The starting design was a 125-residue nanobody modelled against a BolA-like protein from Panagrolaimidae. It sat across a target helix and the loop that follows it, with CDR2 supplying much of the contact.

Target sequence: MTTQQTIKEKLELNLDTDIVQVHDLSDGCGDKYDIVVAAARFKDMNTLARHRLIHSILKQELKFAHAVTLHTFSIEEYEKAVEFQIPKKKVLESLEDPKSA

Starting nanobody: QVQLVESGGGLVQAGGSLRLSCAASGFTSGTPRMAWFRRAPGKEREFVAAISPRFGFAYYADSVKGRFTISRDHAKNTVSLQMNSLRPEDTAVYYCAALDARSFDTESEEGYAYWGQGTRVTVSA

The predicted pose of the binder on its target:
Amino acid sequence: MTTQQTIKEKLELNLDTDIVQVHDLSDGCGDKYDIVVAAARFKDMNTLARHRLIHSILKQELKFAHAVTLHTFSIEEYEKAVEFQIPKKKVLESLEDPKSA
Amino acid sequence: QVQLVESGGGLVQAGGSLRLSCAASGFTSGTPRMAWFRRAPGKEREFVAAISPRFGFAYYADSVKGRFTISRDHAKNTVSLQMNSLRPEDTAVYYCAALDARSFDTESEEGYAYWGQGTRVTVSA
């Protein structure tokens, strides 16, 4: 499993979301990443706190990365962002409490 | 107090299937991230799979990916491990584990505060 895939899966697990995109910008060398993630856990967290959380989750995977760019969103922020597609149905159901249906 | 109780272990032929279950009790607001680990004879305990608390996003060790499926039932507070295409090297004691809220270590024993006693799985050749 590639480092890019490991990063995506660990973020999904630890942030309880499937709104994760991981791009290797280093021509396959694995030392520059651009990461987009939206999670309910980011509600009421400032950008610095969000980035610290992501780095703690990915301590091993980003240990030797030269550059990492993080684009983080709460679910509300993600829903408002025009340049991202309409939030996936699964995420919208989580905002409405999936056990209440 | 928190209790994790594994069940479903046994003897199975290679190529067969087995389903493990972990009953969780004592958590005040639902079950946290849950995981399965295993310890083969003469080896250290190793990570198998984990599942997120609410929406069930799963993460697997490479050695089991595609053969094992972790799932949870929120109403029963149980986590299950469906093990298909079993091989002799899957022989181990399987342990259910639950996250301490303070840890983000996915694959390390130190990321988990609560452990069951284990259930034995033997896969015959």

All structures and binding effects here were computed, and none was measured. Numbering runs sequentially along each chain, with no antibody scheme applied.

The binder's Arg33, Ala50, Ser52, Tyr59 and Thr106 gathered around target Leu13 on the helix. The CDR2 stretch from Ser52 to Phe57 met the target's acidic loop of Asp16, Thr17 and Asp18, while Phe104 in CDR3 reached a second helix. Binder Lys65 and Glu107 formed salt bridges with target Glu9 and Lys10, respectively.

## Trial 1: Ile51 to Phe

Ile51 in CDR2, which only grazed target Leu13, became phenylalanine. With this change introduced, predicted affinity fell sharply from that of the start. No reliable binding pose emerged, so contacts could not explain the loss, though the ring may have disturbed the nanobody's own packing.

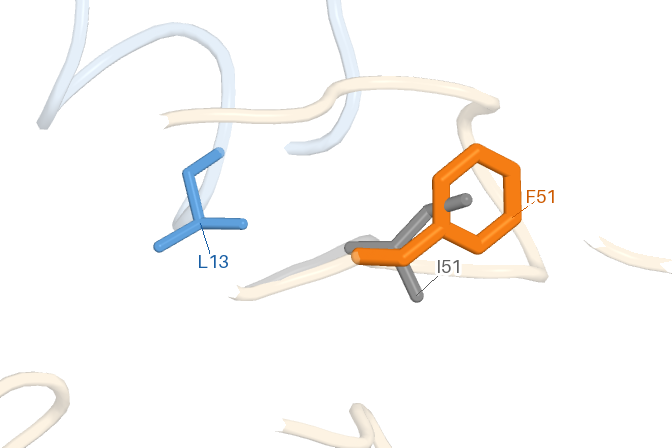
Ile51 to Phe overlaid on the earlier pose, with the old side chain gray, the new one orange and target Leu13 blue. The close-ups each come from a single predicted structure, whose polar contacts are dashed; the discussion ignores those that don't recur across predictions.

## Trial 2: Ser52 to Asn

Ser52 in CDR2 lay against target Leu13 and Asp16 and hydrogen-bonded to the latter. My read of the prediction for asparagine here: probably a large loss in affinity. The variant could not be placed with confidence. Asparagine can also form hydrogen bonds, so its extra size or different geometry was the likely problem.

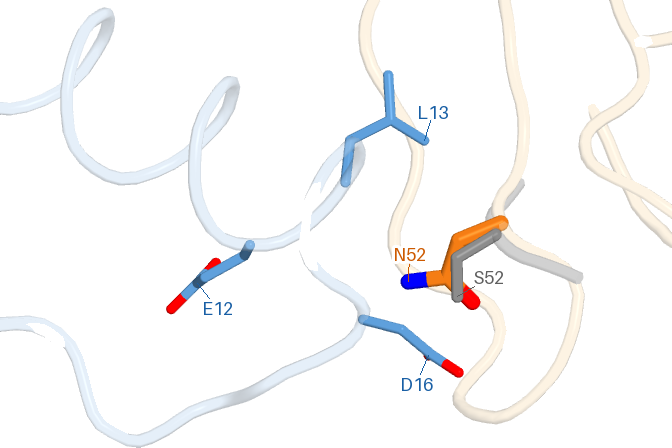
Ser52 to Asn, beside target Glu12, Leu13 and Asp16.

## Trial 3: Arg33 to Phe

Arg33 in CDR1 touched target Leu13 and hydrogen-bonded to target Asn14. With phenylalanine in its place, affinity was expected to decrease steeply. The modelled complex was too uncertain to give new contacts, but a broad, rigid ring may have fitted poorly against the helix.

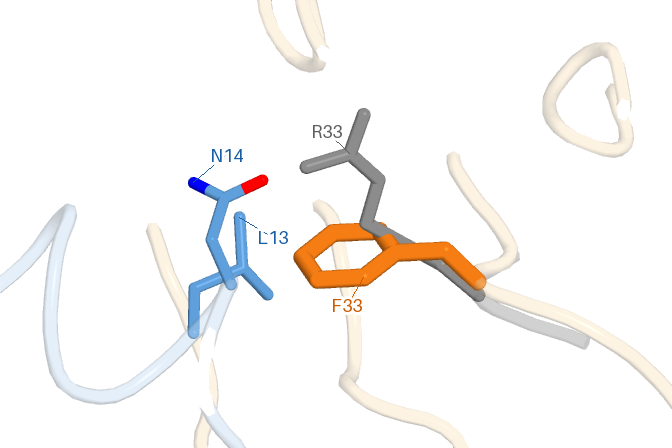
Arg33 to Phe laid onto the earlier pose, with target Leu13 and Asn14.

## Trial 4: Pro53 to Tyr

Pro53 in CDR2 made only glancing contact with target Asp16. According to the prediction, changing it to tyrosine made the binder much worse at holding the target. No convincing pose was found. Proline restricts the backbone, and it may have held the turn in a shape that suited the acidic loop.

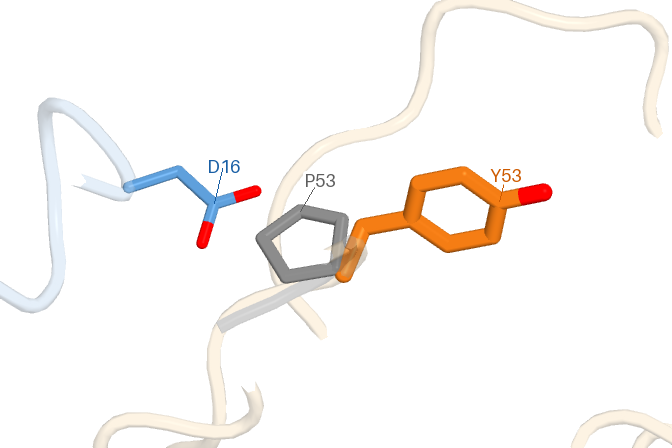
Pro53 to Tyr, next to target Asp16.

## Trial 5: Tyr59 to Ala

Tyr59 in CDR2, which lay along target Glu9, Lys10 and Leu13, was cut back to alanine. Predicted affinity after the change: greatly reduced. The binder no longer had a well-defined placement, plausibly because a methyl group could not cover the stretch of helix that the ring had spanned.

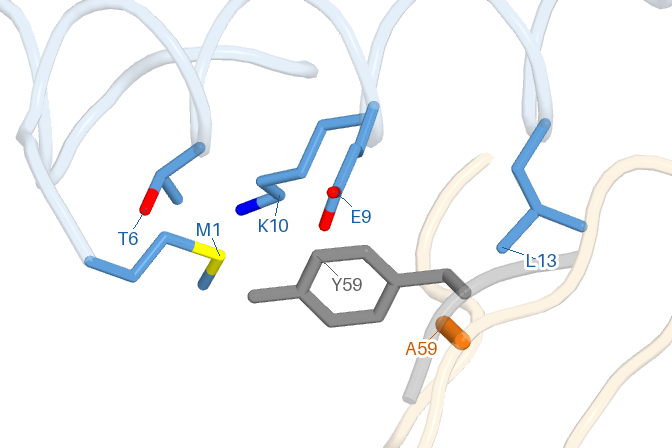
Tyr59 to Ala, with target Met1, Thr6, Glu9, Lys10 and Leu13.

## Trial 6: Ser52 to Trp

Tryptophan replaced the small binder serine that touched target Leu13 and bonded to Asp16. Once it was introduced, computed affinity fell far below that of the running best, still the starting design. There was no dependable pose. The indole probably needed more room than was available, and it lacked serine's hydroxyl.

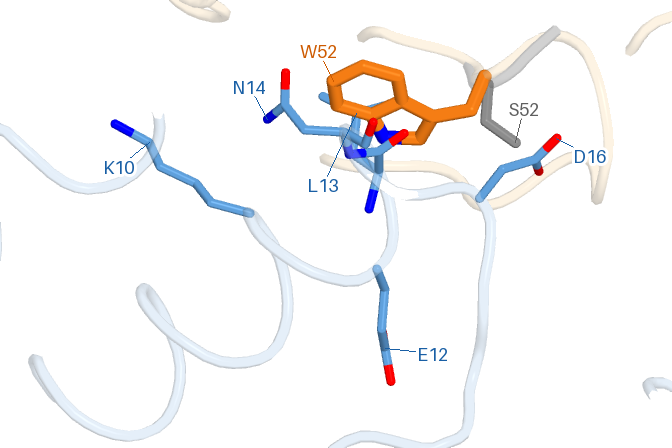
Ser52 to Trp overlaid on the earlier pose, among target Lys10, Glu12, Leu13, Asn14 and Asp16.

## Trial 7: Arg33 to Met

Binder Arg33, the neighbor of target Leu13 and Asn14, became methionine. Here's how I read the prediction: probably a major loss in affinity. With no trustworthy pose, the cause stayed unclear. One possibility is that this flexible chain gave up arginine's hydrogen bond without offering a snug fit in return.

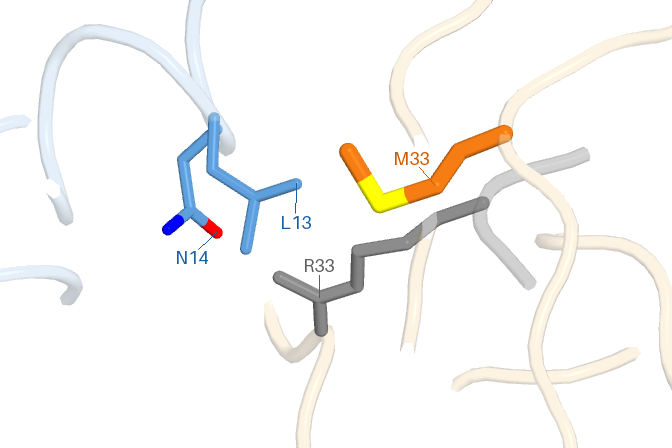
Arg33 to Met, facing target Leu13 and Asn14.

## Trial 8: Ser52 to Tyr

Tyrosine took the place of binder Ser52, against target Leu13 and Asp16. In that event, affinity was predicted to decrease heavily, and the binding arrangement was left unresolved. Tyrosine has a hydroxyl but carries it much farther from the backbone. Together with asparagine and tryptophan, it suggested a tight size limit here.

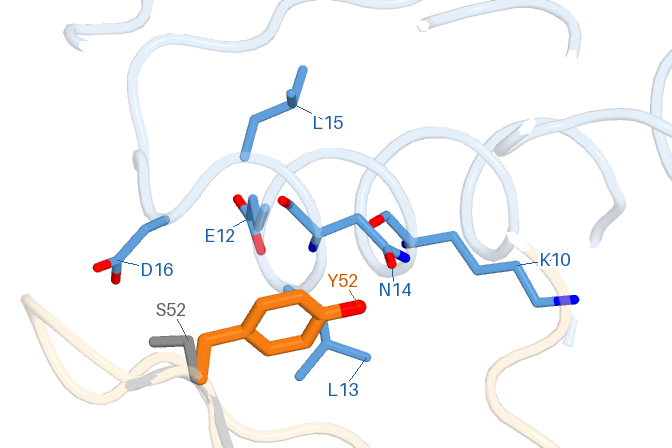
Ser52 to Tyr laid onto the earlier pose, with target Lys10 and Glu12 through Asp16.

## Trial 9: Ala50 to Met

Ala50 in CDR2 rested its methyl group on target Leu13. By the prediction, methionine here made the binder far worse at holding the target. No credible pose resulted. Methionine suits a leucine chemically, so crowding was the likelier cause. The start remained the running best.

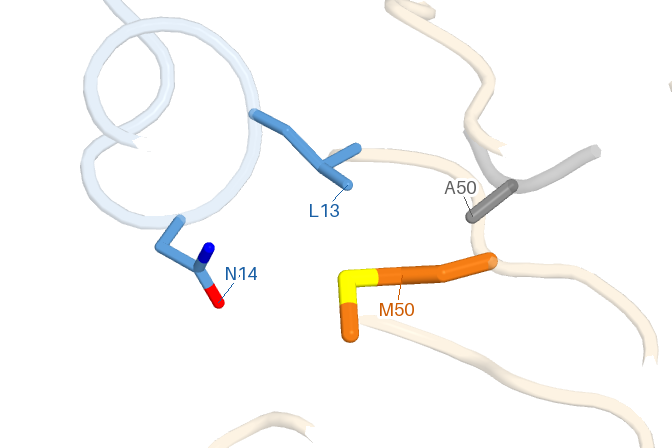
Ala50 to Met, near target Leu13 and Asn14.

## Trial 10: Phe55 to Arg

Phe55 in CDR2 contacted target Asp16 and Pro98 and made a backbone hydrogen bond to Asp16. Modelled affinity after changing it to arginine: greatly improved.

Arg55 kept both the backbone bond and the packing at Asp16, gave up Pro98 and added a salt bridge to target Asp18. A long, positively charged side chain probably complemented this acidic loop better than a neutral ring did. The change was carried forward in the new running best.

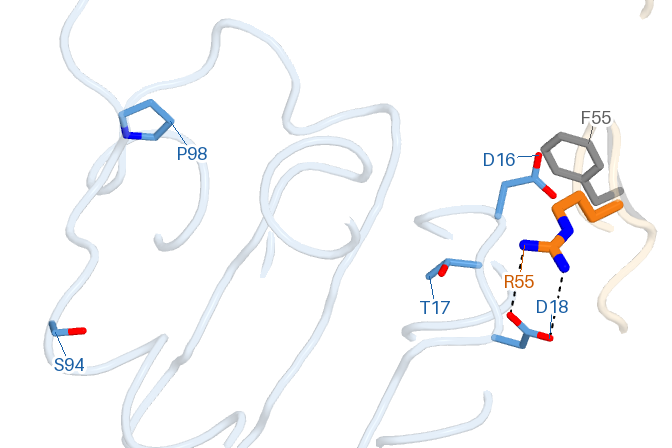
Phe55 to Arg, with target Asp16, Thr17, Asp18, Ser94 and Pro98.

## Trial 11: Phe104 to Val

In the running best, Phe104 in CDR3 lay against target Arg41, Leu53, Ser56 and Ile57. With valine introduced there, the binder's predicted affinity rose.

Val104 touched only Ser56 and Ile57, so the contacts alone did not explain the gain. A compact hydrophobic group may have sat more easily against the second helix. Val104 joined Arg55 in the running best.

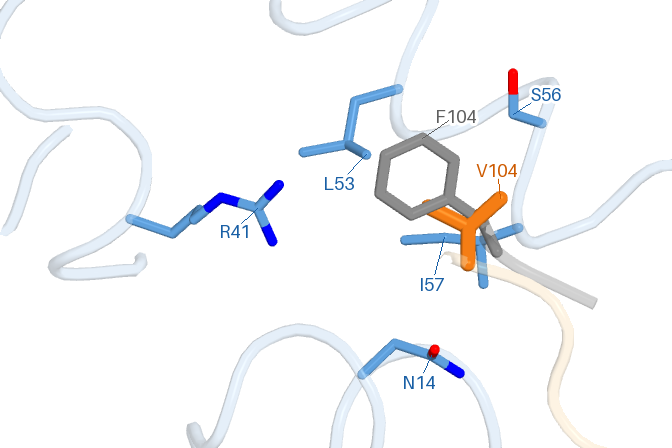
Phe104 to Val, with target Asn14, Arg41, Leu53, Ser56 and Ile57.

## Trial 12: Pro53 to Leu

Binder Pro53, which by now rested against target Asp16, became leucine. My read on the computed result: probably a loss in affinity.

Leu53 only brushed Asp16. Elsewhere, binder Val104 picked up target Leu53 and binder Glu107 picked up target Lys10, but these evidently did not compensate. As with tyrosine, losing proline's hold on the turn may have mattered, and Pro53 stayed.

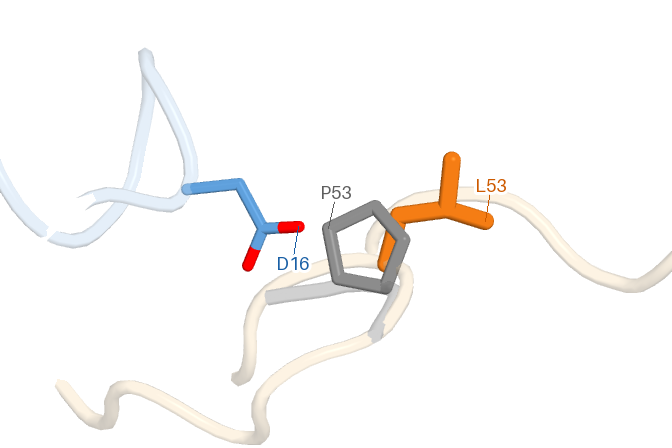
Pro53 to Leu, alongside target Asp16.

## Trial 13: Arg33 to Trp

Binder Arg33 still touched target Leu13 and bonded to Asn14. With a switch to tryptophan, affinity was expected to drop far below that of the running best. The variant found no reliable placement. As with phenylalanine, the likely trouble was aromatic bulk close to the helix.

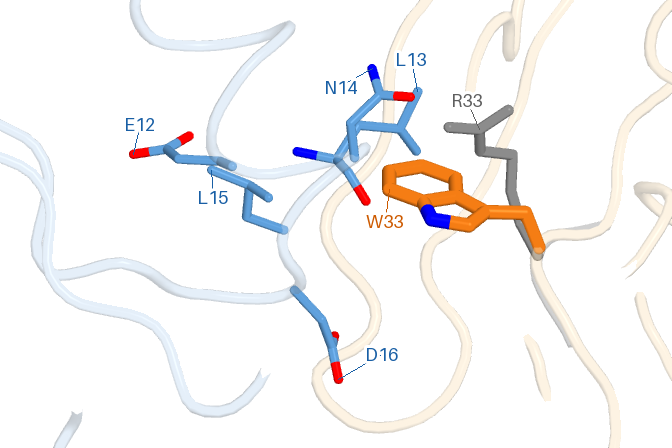
Arg33 to Trp overlaid on the earlier pose, with target Glu12 through Asp16.

## Trial 14: Phe57 to Lys

Phe57 in CDR2 spread across target Glu12, Asp16, Thr17 and Asp18. According to the prediction, lysine here made the binder neither appreciably better nor worse at holding the target.

Lys57 lay against Glu12 and Thr17 and formed salt bridges with Glu12 and Asp18, while binder Arg54 gained a backbone hydrogen bond to target Asp16. Charge pairing may have roughly repaid the lost ring packing. The running best kept Phe57.

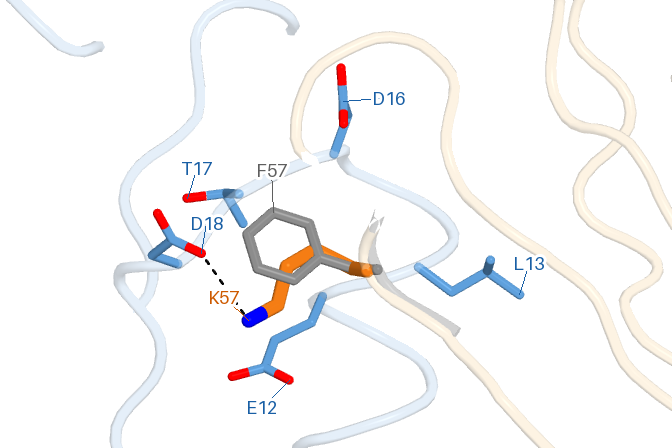
Phe57 to Lys, with target Glu12, Leu13, Asp16, Thr17 and Asp18.

## Trial 15: Arg33 to Ile

Isoleucine replaced binder Arg33, with its contact to target Leu13 and hydrogen bond to Asn14. Predicted affinity after this change: improved.

Ile33 kept the Leu13 contact, but target Asn14 lost its hydrogen bonds to both this position and binder Thr106, so those bonds were apparently dispensable. Since methionine, phenylalanine and tryptophan had all fared badly, hydrophobicity alone was an unlikely explanation. Isoleucine's compact, branched shape may have fitted Leu13 better, although methionine and phenylalanine were tested in an earlier background. Ile33 was carried forward.

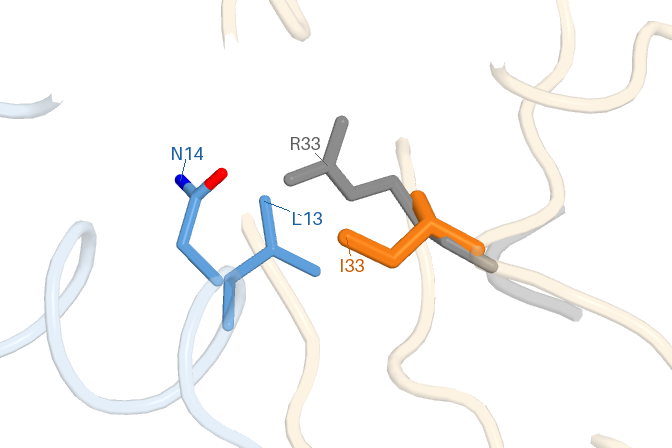
Arg33 to Ile, beside target Leu13 and Asn14.

## Trial 16: Phe57 to Thr

Binder Phe57, still covering target Glu12 and Asp16 through Asp18, became threonine. With that change in place, computed affinity fell a long way.

Thr57 touched Glu12 and hydrogen-bonded to its backbone but no longer reached the loop, although binder Arg55 gained contact with target Thr17. Given that lysine was tolerated, reach probably mattered more than aromatic character. Phe57 was retained.

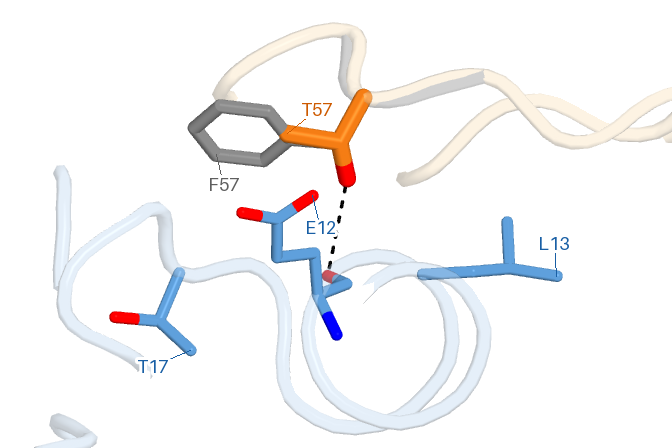
Phe57 to Thr, with the old binder laid onto the new pose near target Glu12, Leu13 and Thr17.

## Trial 17: Ile51 to Pro

Binder Ile51, in marginal contact with target Leu13, became proline. My read of this prediction: probably a severe loss in affinity, leaving the running best unchanged. No pose was firm enough to interpret. Proline removes a backbone hydrogen-bond donor, and this result, like the one for phenylalanine, suggested that Ile51 supported the shape of CDR2.

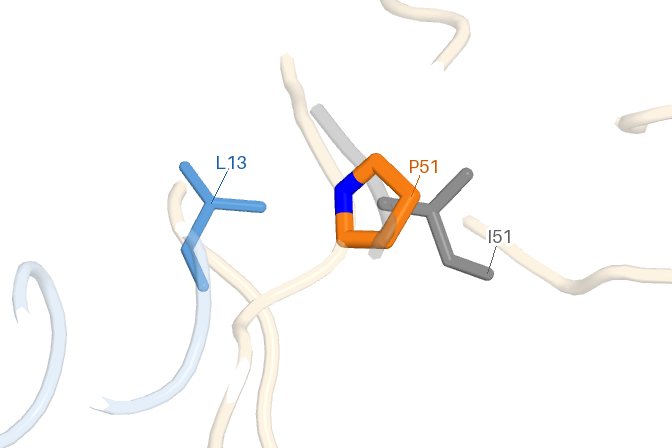
Ile51 to Pro laid onto the earlier pose, near target Leu13.

## Across the series

The overall best design combined Phe55 to Arg, Phe104 to Val and Arg33 to Ile. Its predicted binding was far better than that of the start, and its interface was modelled with confidence.

Final sequence: QVQLVESGGGLVQAGGSLRLSCAASGFTSGTPIMAWFRRAPGKEREFVAAISPRRGFAYYADSVKGRFTISRDHAKNTVSLQMNSLRPEDTAVYYCAALDARSVDTESEEGYAYWGQGTRVTVSA

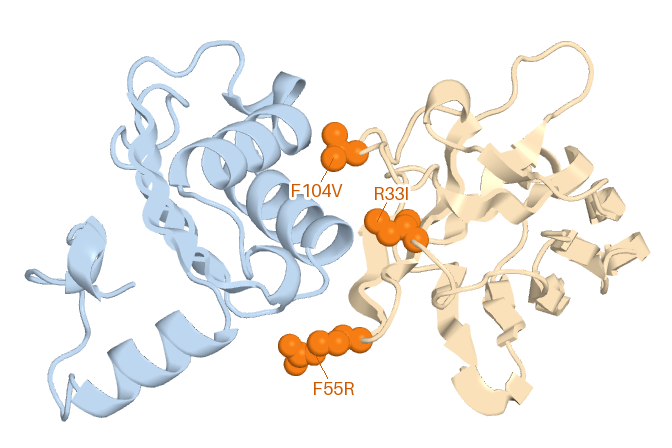
The whole final complex, with the target pale blue, the binder pale orange and the changed side chains Ile33, Arg55 and Val104 as orange spheres.

The predictions favored a close fit around target Leu13, built from a branched isoleucine at binder position 33, a small alanine at 50, a broad tyrosine at 59 and a serine at 52 that also bonded to target Asp16. Binder Thr106 touched the same leucine but was never varied. At the acidic loop, they favored a positively charged arginine at binder position 55 and a side chain with reach at 57, either phenylalanine or lysine. Against the second helix, compact valine was preferred to phenylalanine at 104.

On the same predictions, the things to avoid in the binder were extra bulk at 50 or 52, aromatics or methionine at 33, short side chains at 57 or 59, and replacement of Ile51 or Pro53, which probably held CDR2 in shape.